# Reading side-chain swaps in a minibinder for a grass BTB protein

The target was a BTB domain-containing protein from Poaceae, possibly just one domain of it.

Target sequence: MKQKDALRIEIDDMEPAVFEALLHFVYTDSLPDDADNNVAMQHLLVAADRYGLDRLRLLCEAKLCHDIDVPTMDTTLALAEQHHCPHLRGACIGFIASRDVLGAVMETDGFKHLITSCPAIMKEILDKVAAVWSNK

Starting minibinder: SEIEEELEKLLEVLEEFEEEGIDFSSEELLEALFSGDYGYIIKNLAKFYKENPDVDAEIFYEFLKLFIRLMDLIEKNPDEFKKLYEEIKKQ

Co-folded model of the target and the binder:
Amino acid sequence: MKQKDALRIEIDDMEPAVFEALLHFVYTDSLPDDADNNVAMQHLLVAADRYGLDRLRLLCEAKLCHDIDVPTMDTTLALAEQHHCPHLRGACIGFIASRDVLGAVMETDGFKHLITSCPAIMKEILDKVAAVWSNK
Amino acid sequence: SEIEEELEKLLEVLEEFEEEGIDFSSEELLEALFSGDYGYIIKNLAKFYKENPDVDAEIFYEFLKLFIRLMDLIEKNPDEFKKLYEEIKKQ
């Protein structure tokens, strides 16, 4: 079966923590209680989208929305753009637009790369910053 | 000073935008900085970016980065900026 064969192939390519979270989901329809690693959630989001696991994808999106942070935000936003996750994308842009966060994010090389490769994100960030800062 | 250096860099990027037709001058930037109306600056930049899709996004990134640095510097040393602003206005 295609799903069975794809799962076996992905085991060889998958980080052990990501594979364990995938198995946990298959057996429990939930994320592990200790799923606090944004990088692992990013990898799990990609796997969920690749294998059409819509419920898992939504769980990963929700977790990533809740736990957005400066060190991993650039990758999360890029993945949200690539995998068509509009709620997660909007959450990332809202996170970036806060004054305290924007300065820290602008200093990262990952964010600079993201902005040059996806100019539409810059437009949205500017619009959101203008809206947020105009009320201050 | 660090404030003067960052302001000069920001004004250089604004000059590039002026060549591209932004309706937002160096004087308007300085007035908004002095009054603390940072939202006015961002609103004008956002309008220009939306209206000019052919302008390189990296230039908008550099302006925003310099602007945030300058804001932080001004907030740490507001009297230093006030002195600089008054020197500029005397010209």

Every structure here was predicted, and every statement about binding was inferred from those models without measurement.

## 1. D37N and Y49L

The binder swaps D37N and Y49L were predicted to destabilize the complex. Loop residue D37 had no stable contact, but Y49, on helix 3, had hydrogen-bonded to the target's P119 backbone and rested against M122, K123 and L126. Leucine lacks tyrosine's hydroxyl and reach, which may have mattered, though the mutant could not be placed reliably.

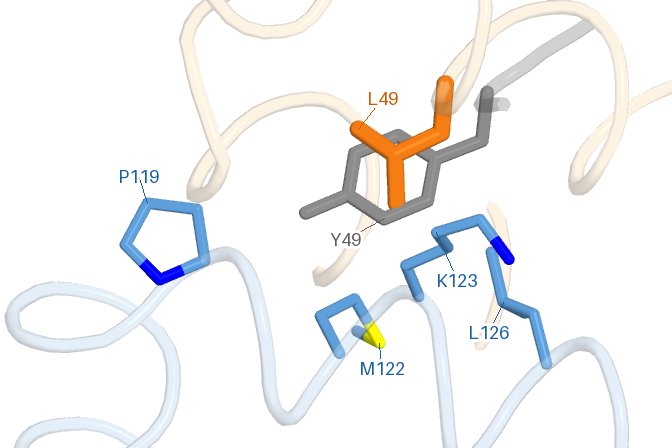
Y49L beside target P119, M122, K123 and L126, with the old side chain gray, the new one orange and target residues blue. The close-ups each come from a single predicted structure, whose polar contacts are dashed; the description keeps to bonds found in a majority of the models.

## 2. L64I and R69Y

Pairing L64I with R69Y was inferior by the score. On binder helix 4, L64 had touched the target's M106 and L126, while R69 formed a salt bridge with E107. Either the altered branching or the lost charge could explain the mutant's uncertain pose.

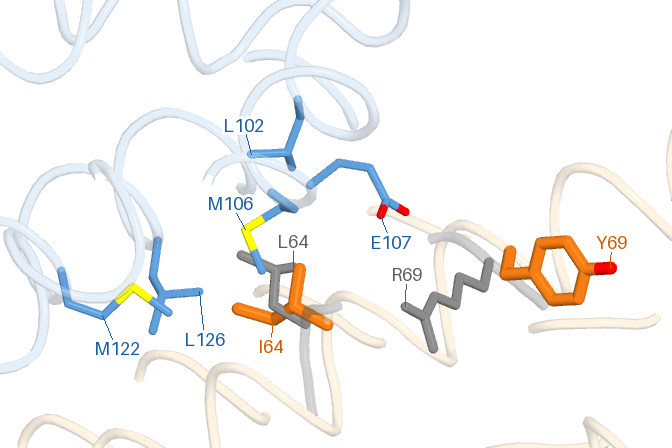
L64I and R69Y near target L102, M106, E107 and L126.

## 3. P53E and L64S

P53E with L64S was expected to reduce affinity sharply. The binder's loop residue P53 had no lasting contact. No dependable pose emerged, but small, polar serine seemed a poor substitute for leucine against the target's greasy M106 and L126.

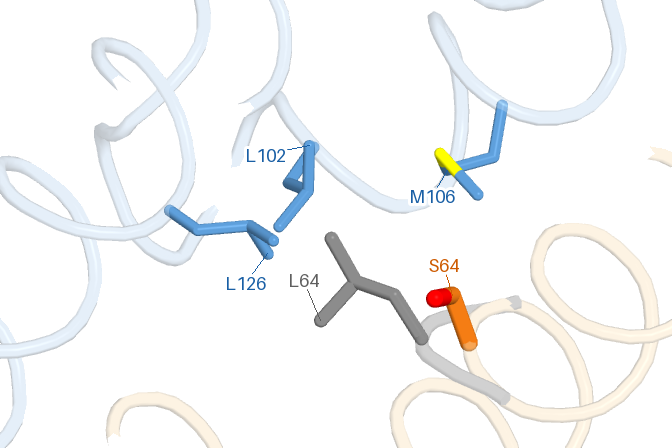
L64S near target L102, M106 and L126.

## 4. E58D and Y61R

The mutant carrying E58D and Y61R was inferior by the score. On helix 4, binder E58 had paired with target K112. Binder Y61 had hydrogen-bonded to the target's M106 backbone and nestled among M106, F111, K112, I115 and M122. Arginine plausibly suited this largely nonpolar patch poorly, although the placement was unresolved and the shorter acid may have contributed.

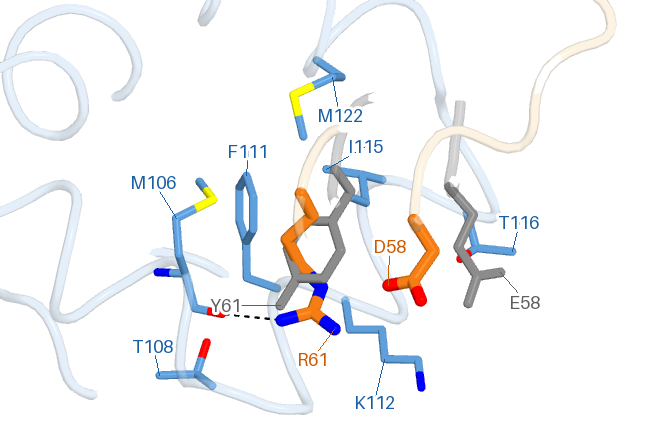
Y61R and E58D near target M106, F111, K112, I115 and T116.

## 5. I42T and D72N

Together, I42T and D72N were predicted to stabilize the complex greatly, and this mutant became the running best. On helix 3, threonine kept isoleucine's contacts with target V129, A130 and W133, while binder position 72 stayed out of steady contact. Elsewhere, binder A57 reached target M122, and binder E58 gained a hydrogen bond to T116. The binder may have settled differently, but neither swap could be credited alone.

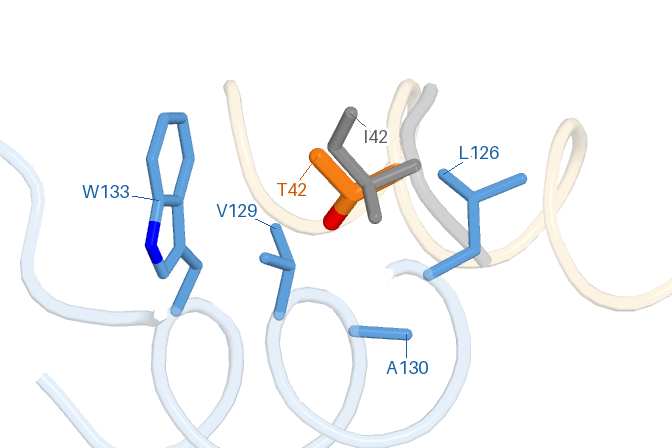
I42T beside target V129, A130 and W133.

## 6. Y49K and K50E

Y49K plus K50E was expected to reduce affinity. Binder K49 touched only target K123, giving up M122 and L126, and binder position 50 traded a salt bridge with target D127 for one with K123. Binder E58 also exchanged its T116 hydrogen bond for a salt bridge with K112. The new charge pairs apparently could not make up for what was lost.

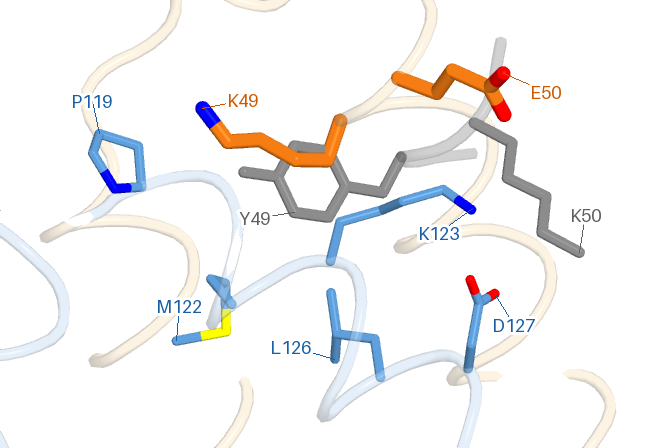
Y49K and K50E near target M122, K123, L126 and D127.

## 7. T42V and Y49L

By the score, T42V with Y49L was inferior to the running best. Binder V42 added target L126 to its neighbors, but binder L49 and L45 both lost that residue, and binder A57 moved from P119 and M122 to T116. A smaller residue at 49 may have disturbed the fit.

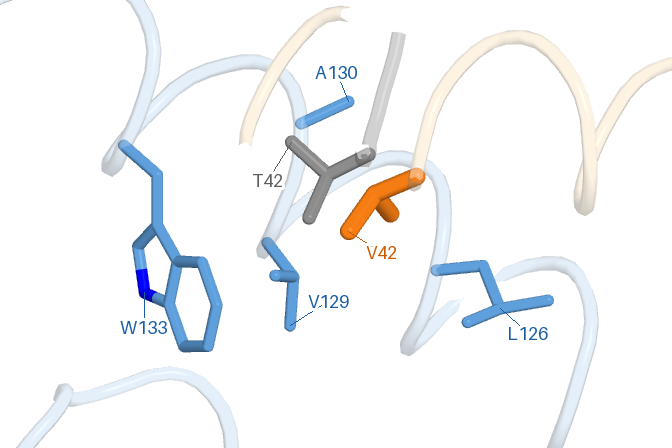
T42V beside target L126, V129, A130 and W133.

## 8. G39K and Y49F

G39K and Y49F were predicted to destabilize the complex severely. Binder F49 retained tyrosine's contacts with target M122, K123 and L126. On helix 3, G39 had only grazed target W133 and S134, whereas lysine lay against S134. These contacts did not explain so large a drop.

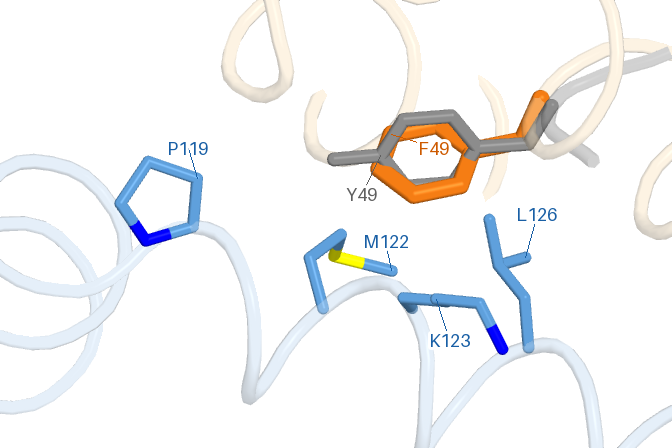
Y49F beside target M122, K123 and L126.

## 9. L45W and R69N

A large loss of affinity was expected from L45W with R69N. Binder L45, on helix 3, had leaned on target L126, where tryptophan may have been too bulky. Asparagine could not preserve the salt bridge to target E107. With no trustworthy pose, the causes remained tentative.

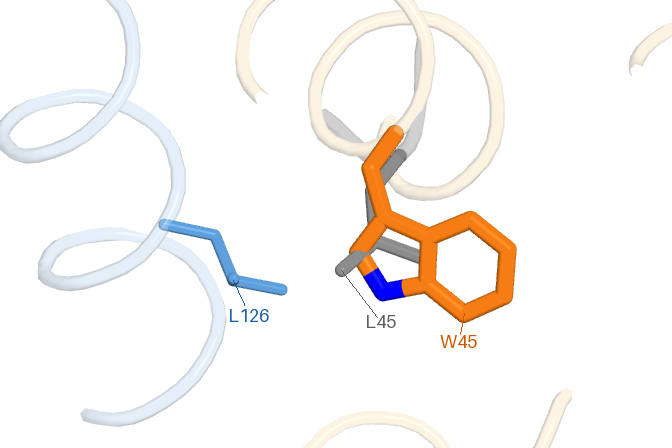
L45W beside target L126.

## 10. T42N and L64K

Combining T42N and L64K was far inferior by the score. In the running best, binder L64 met target L102 and M106, and T42 met V129, A130 and W133. Both swaps brought more polar groups to hydrophobic surfaces, a possible reason the mutant found no convincing placement.

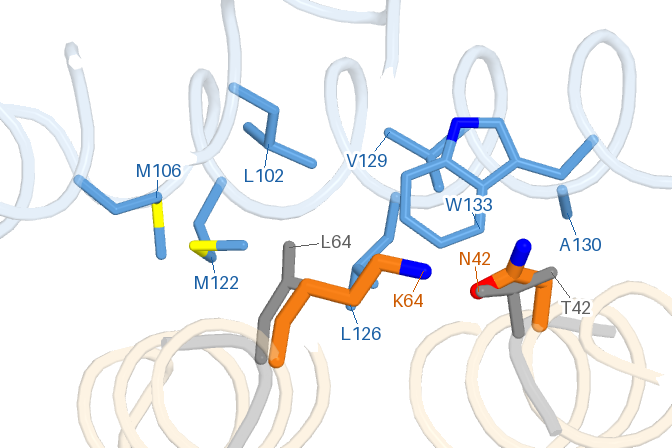
L64K and T42N laid onto the earlier design's pose, near target L102, M106, V129 and W133.

## 11. G39Y and L64D

G39Y with L64D was predicted to destabilize the complex greatly. The pose was undetermined, but burying aspartate against target L102 and M106 would carry a steep cost for shedding water. Tyrosine may also have crowded the binder's marginal contact with target W133 and S134.

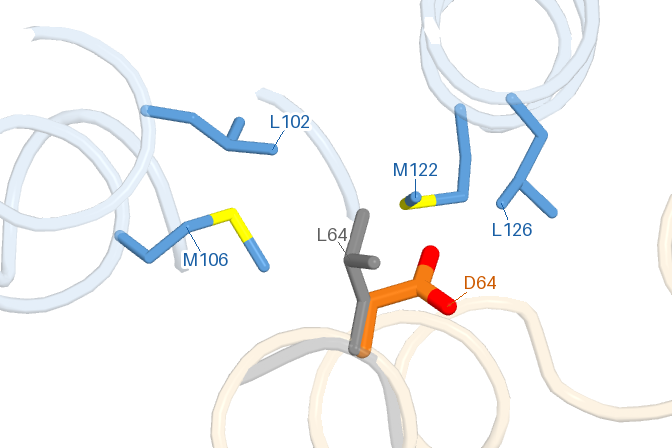
L64D laid onto the earlier design's pose, near target L102 and M106.

## 12. F60K and L64F

Affinity was expected to fall steeply with F60K and L64F. Binder F60, on helix 4, had contacted target L126, so lysine put charge in a greasy spot. F64 remained hydrophobic but may have been too large beside target L102 and M106. The model offered no reliable arrangement to check.

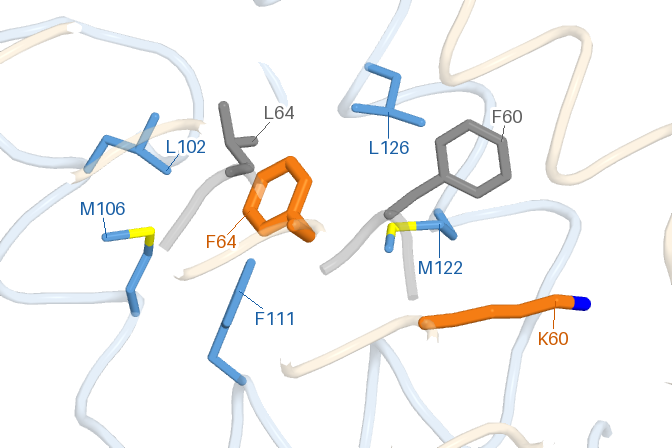
L64F and F60K near target L102, M106 and L126.

## 13. Y38F and Y49F

Y38F and Y49F left the score essentially unchanged, and the running best stood. Binder position 38 still only brushed target R99 and W133, F49 kept M122, K123 and L126, and binder M71 gained a backbone hydrogen bond to R99. The hydroxyl at 49 thus seemed dispensable, pointing to G39K as the likelier liability in mutant 8.

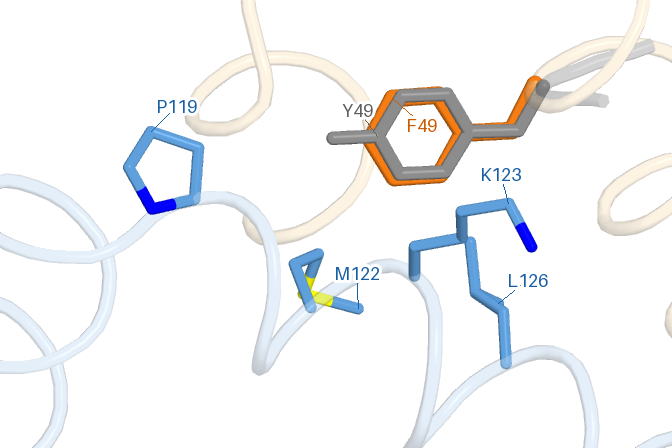
Y49F beside target M122, K123 and L126.

## 14. Y49W and E75Q

The Y49W and E75Q mutant was markedly inferior by the score. Tryptophan may have overfilled the site along target M122, K123 and L126, while glutamine removed the helix 4 charge that paired with target R99. An uncertain pose left both explanations open.

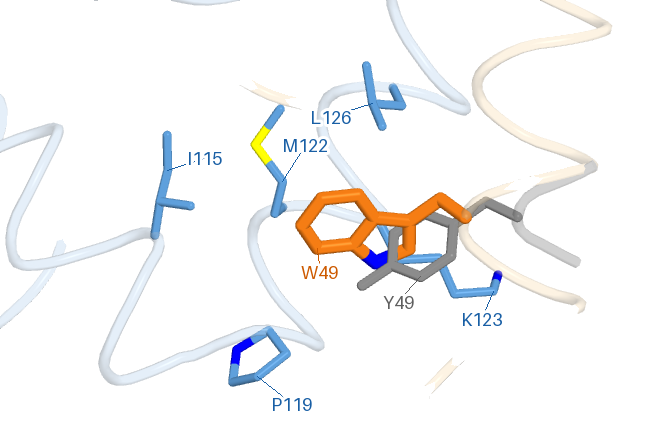
Y49W near target P119, M122, K123 and L126.

## 15. Y61L and M71Y

Y61L alongside M71Y was predicted to destabilize the complex strongly, and no credible pose was found. Leucine could not supply binder Y61's hydrogen bond to target M106 or its broad ring surface. Further along helix 4, tyrosine may have fitted target R99 and W133 less easily than flexible methionine.

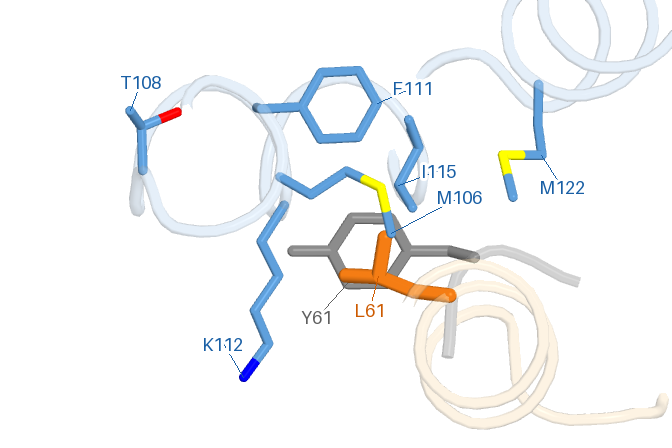
Y61L near target M106, F111, K112 and I115.

## 16. T42V and E58M

T42V with E58M was expected to enhance affinity, and it became the running best. Binder V42 kept target V129, A130 and W133. Binder M58 gave up the hydrogen bond to target T116 but lay across K112, I115 and T116. Added nonpolar packing plausibly helped, though neither swap was tested alone.

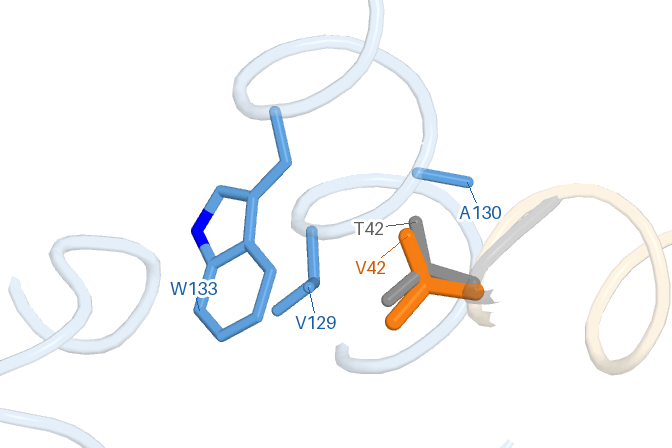
T42V beside target V129, A130 and W133.

## 17. E27A and Y49L

E27A and Y49L made a mutant inferior by the score. Binder position 27, on helix 2, had no steady contact either way, and L49 still touched target M122, K123 and L126. Binder L64 gained target L126 while I68 lost G103. These shifts explained little, but every mutant with Y49L had fared worse, suggesting that the ring mattered.

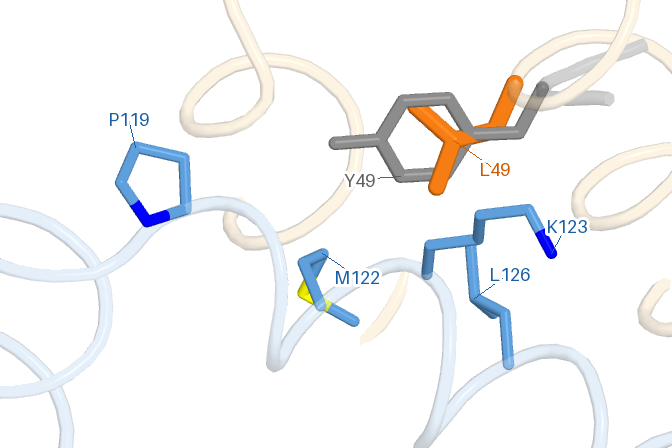
Y49L beside target M122, K123 and L126.

## 18. K47E and K76E

K47E and K76E were predicted to leave the complex about as stable, and were not carried forward. Neither binder position, on helices 3 and 4 respectively, engaged the target consistently before or after, which probably made the charge reversals tolerable.

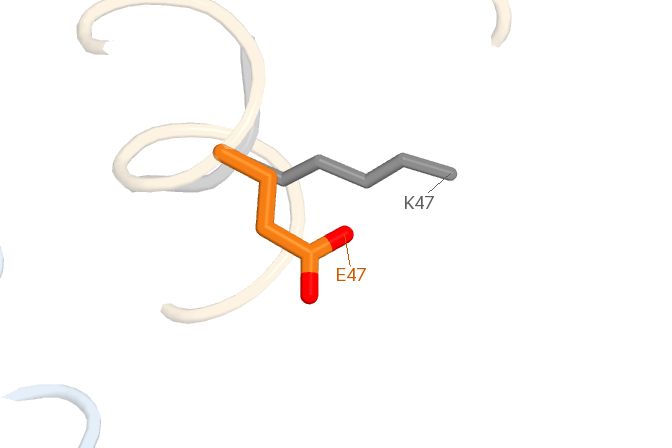
K47E, with no target residue close enough to draw.

## The final design and the target's preferences

Mutant 16 was the overall best, carrying I42V, E58M and D72N. It was far superior to the start by the score, and its interface was predicted with confidence.

Final sequence: SEIEEELEKLLEVLEEFEEEGIDFSSEELLEALFSGDYGYIVKNLAKFYKENPDVDAMIFYEFLKLFIRLMNLIEKNPDEFKKLYEEIKKQ

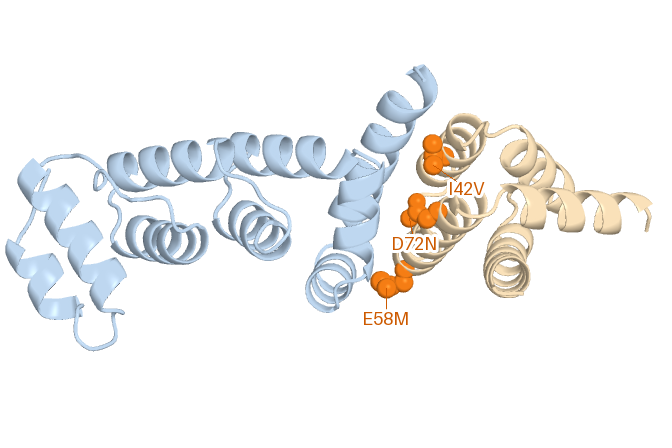
The whole final complex, with the target pale blue, the binder pale orange and side chains that differ from the start as orange spheres.

Because swaps came in pairs, these preferences remained inferences. The predictions favored a largely hydrophobic face on binder helices 3 and 4. That meant tyrosine or phenylalanine at 49 against target M122, K123 and L126, tyrosine at 61 against M106 and F111, and leucine at 64 against L102 and M106. Compact valine or threonine at 42 suited target V129, A130 and W133, and methionine at 58 suited K112, I115 and T116.

Binder L45 and F60 covered target L126, while F67, I68 and M71 met W133. The favored designs also kept binder R69 and E75, paired with target E107 and R99.

The predictions argued against charged or polar replacements at binder positions 60, 61 and 64, extra bulk at 39, 45, 64 and 71, leucine, lysine or tryptophan at 49, and removing the charges at 69 and 75.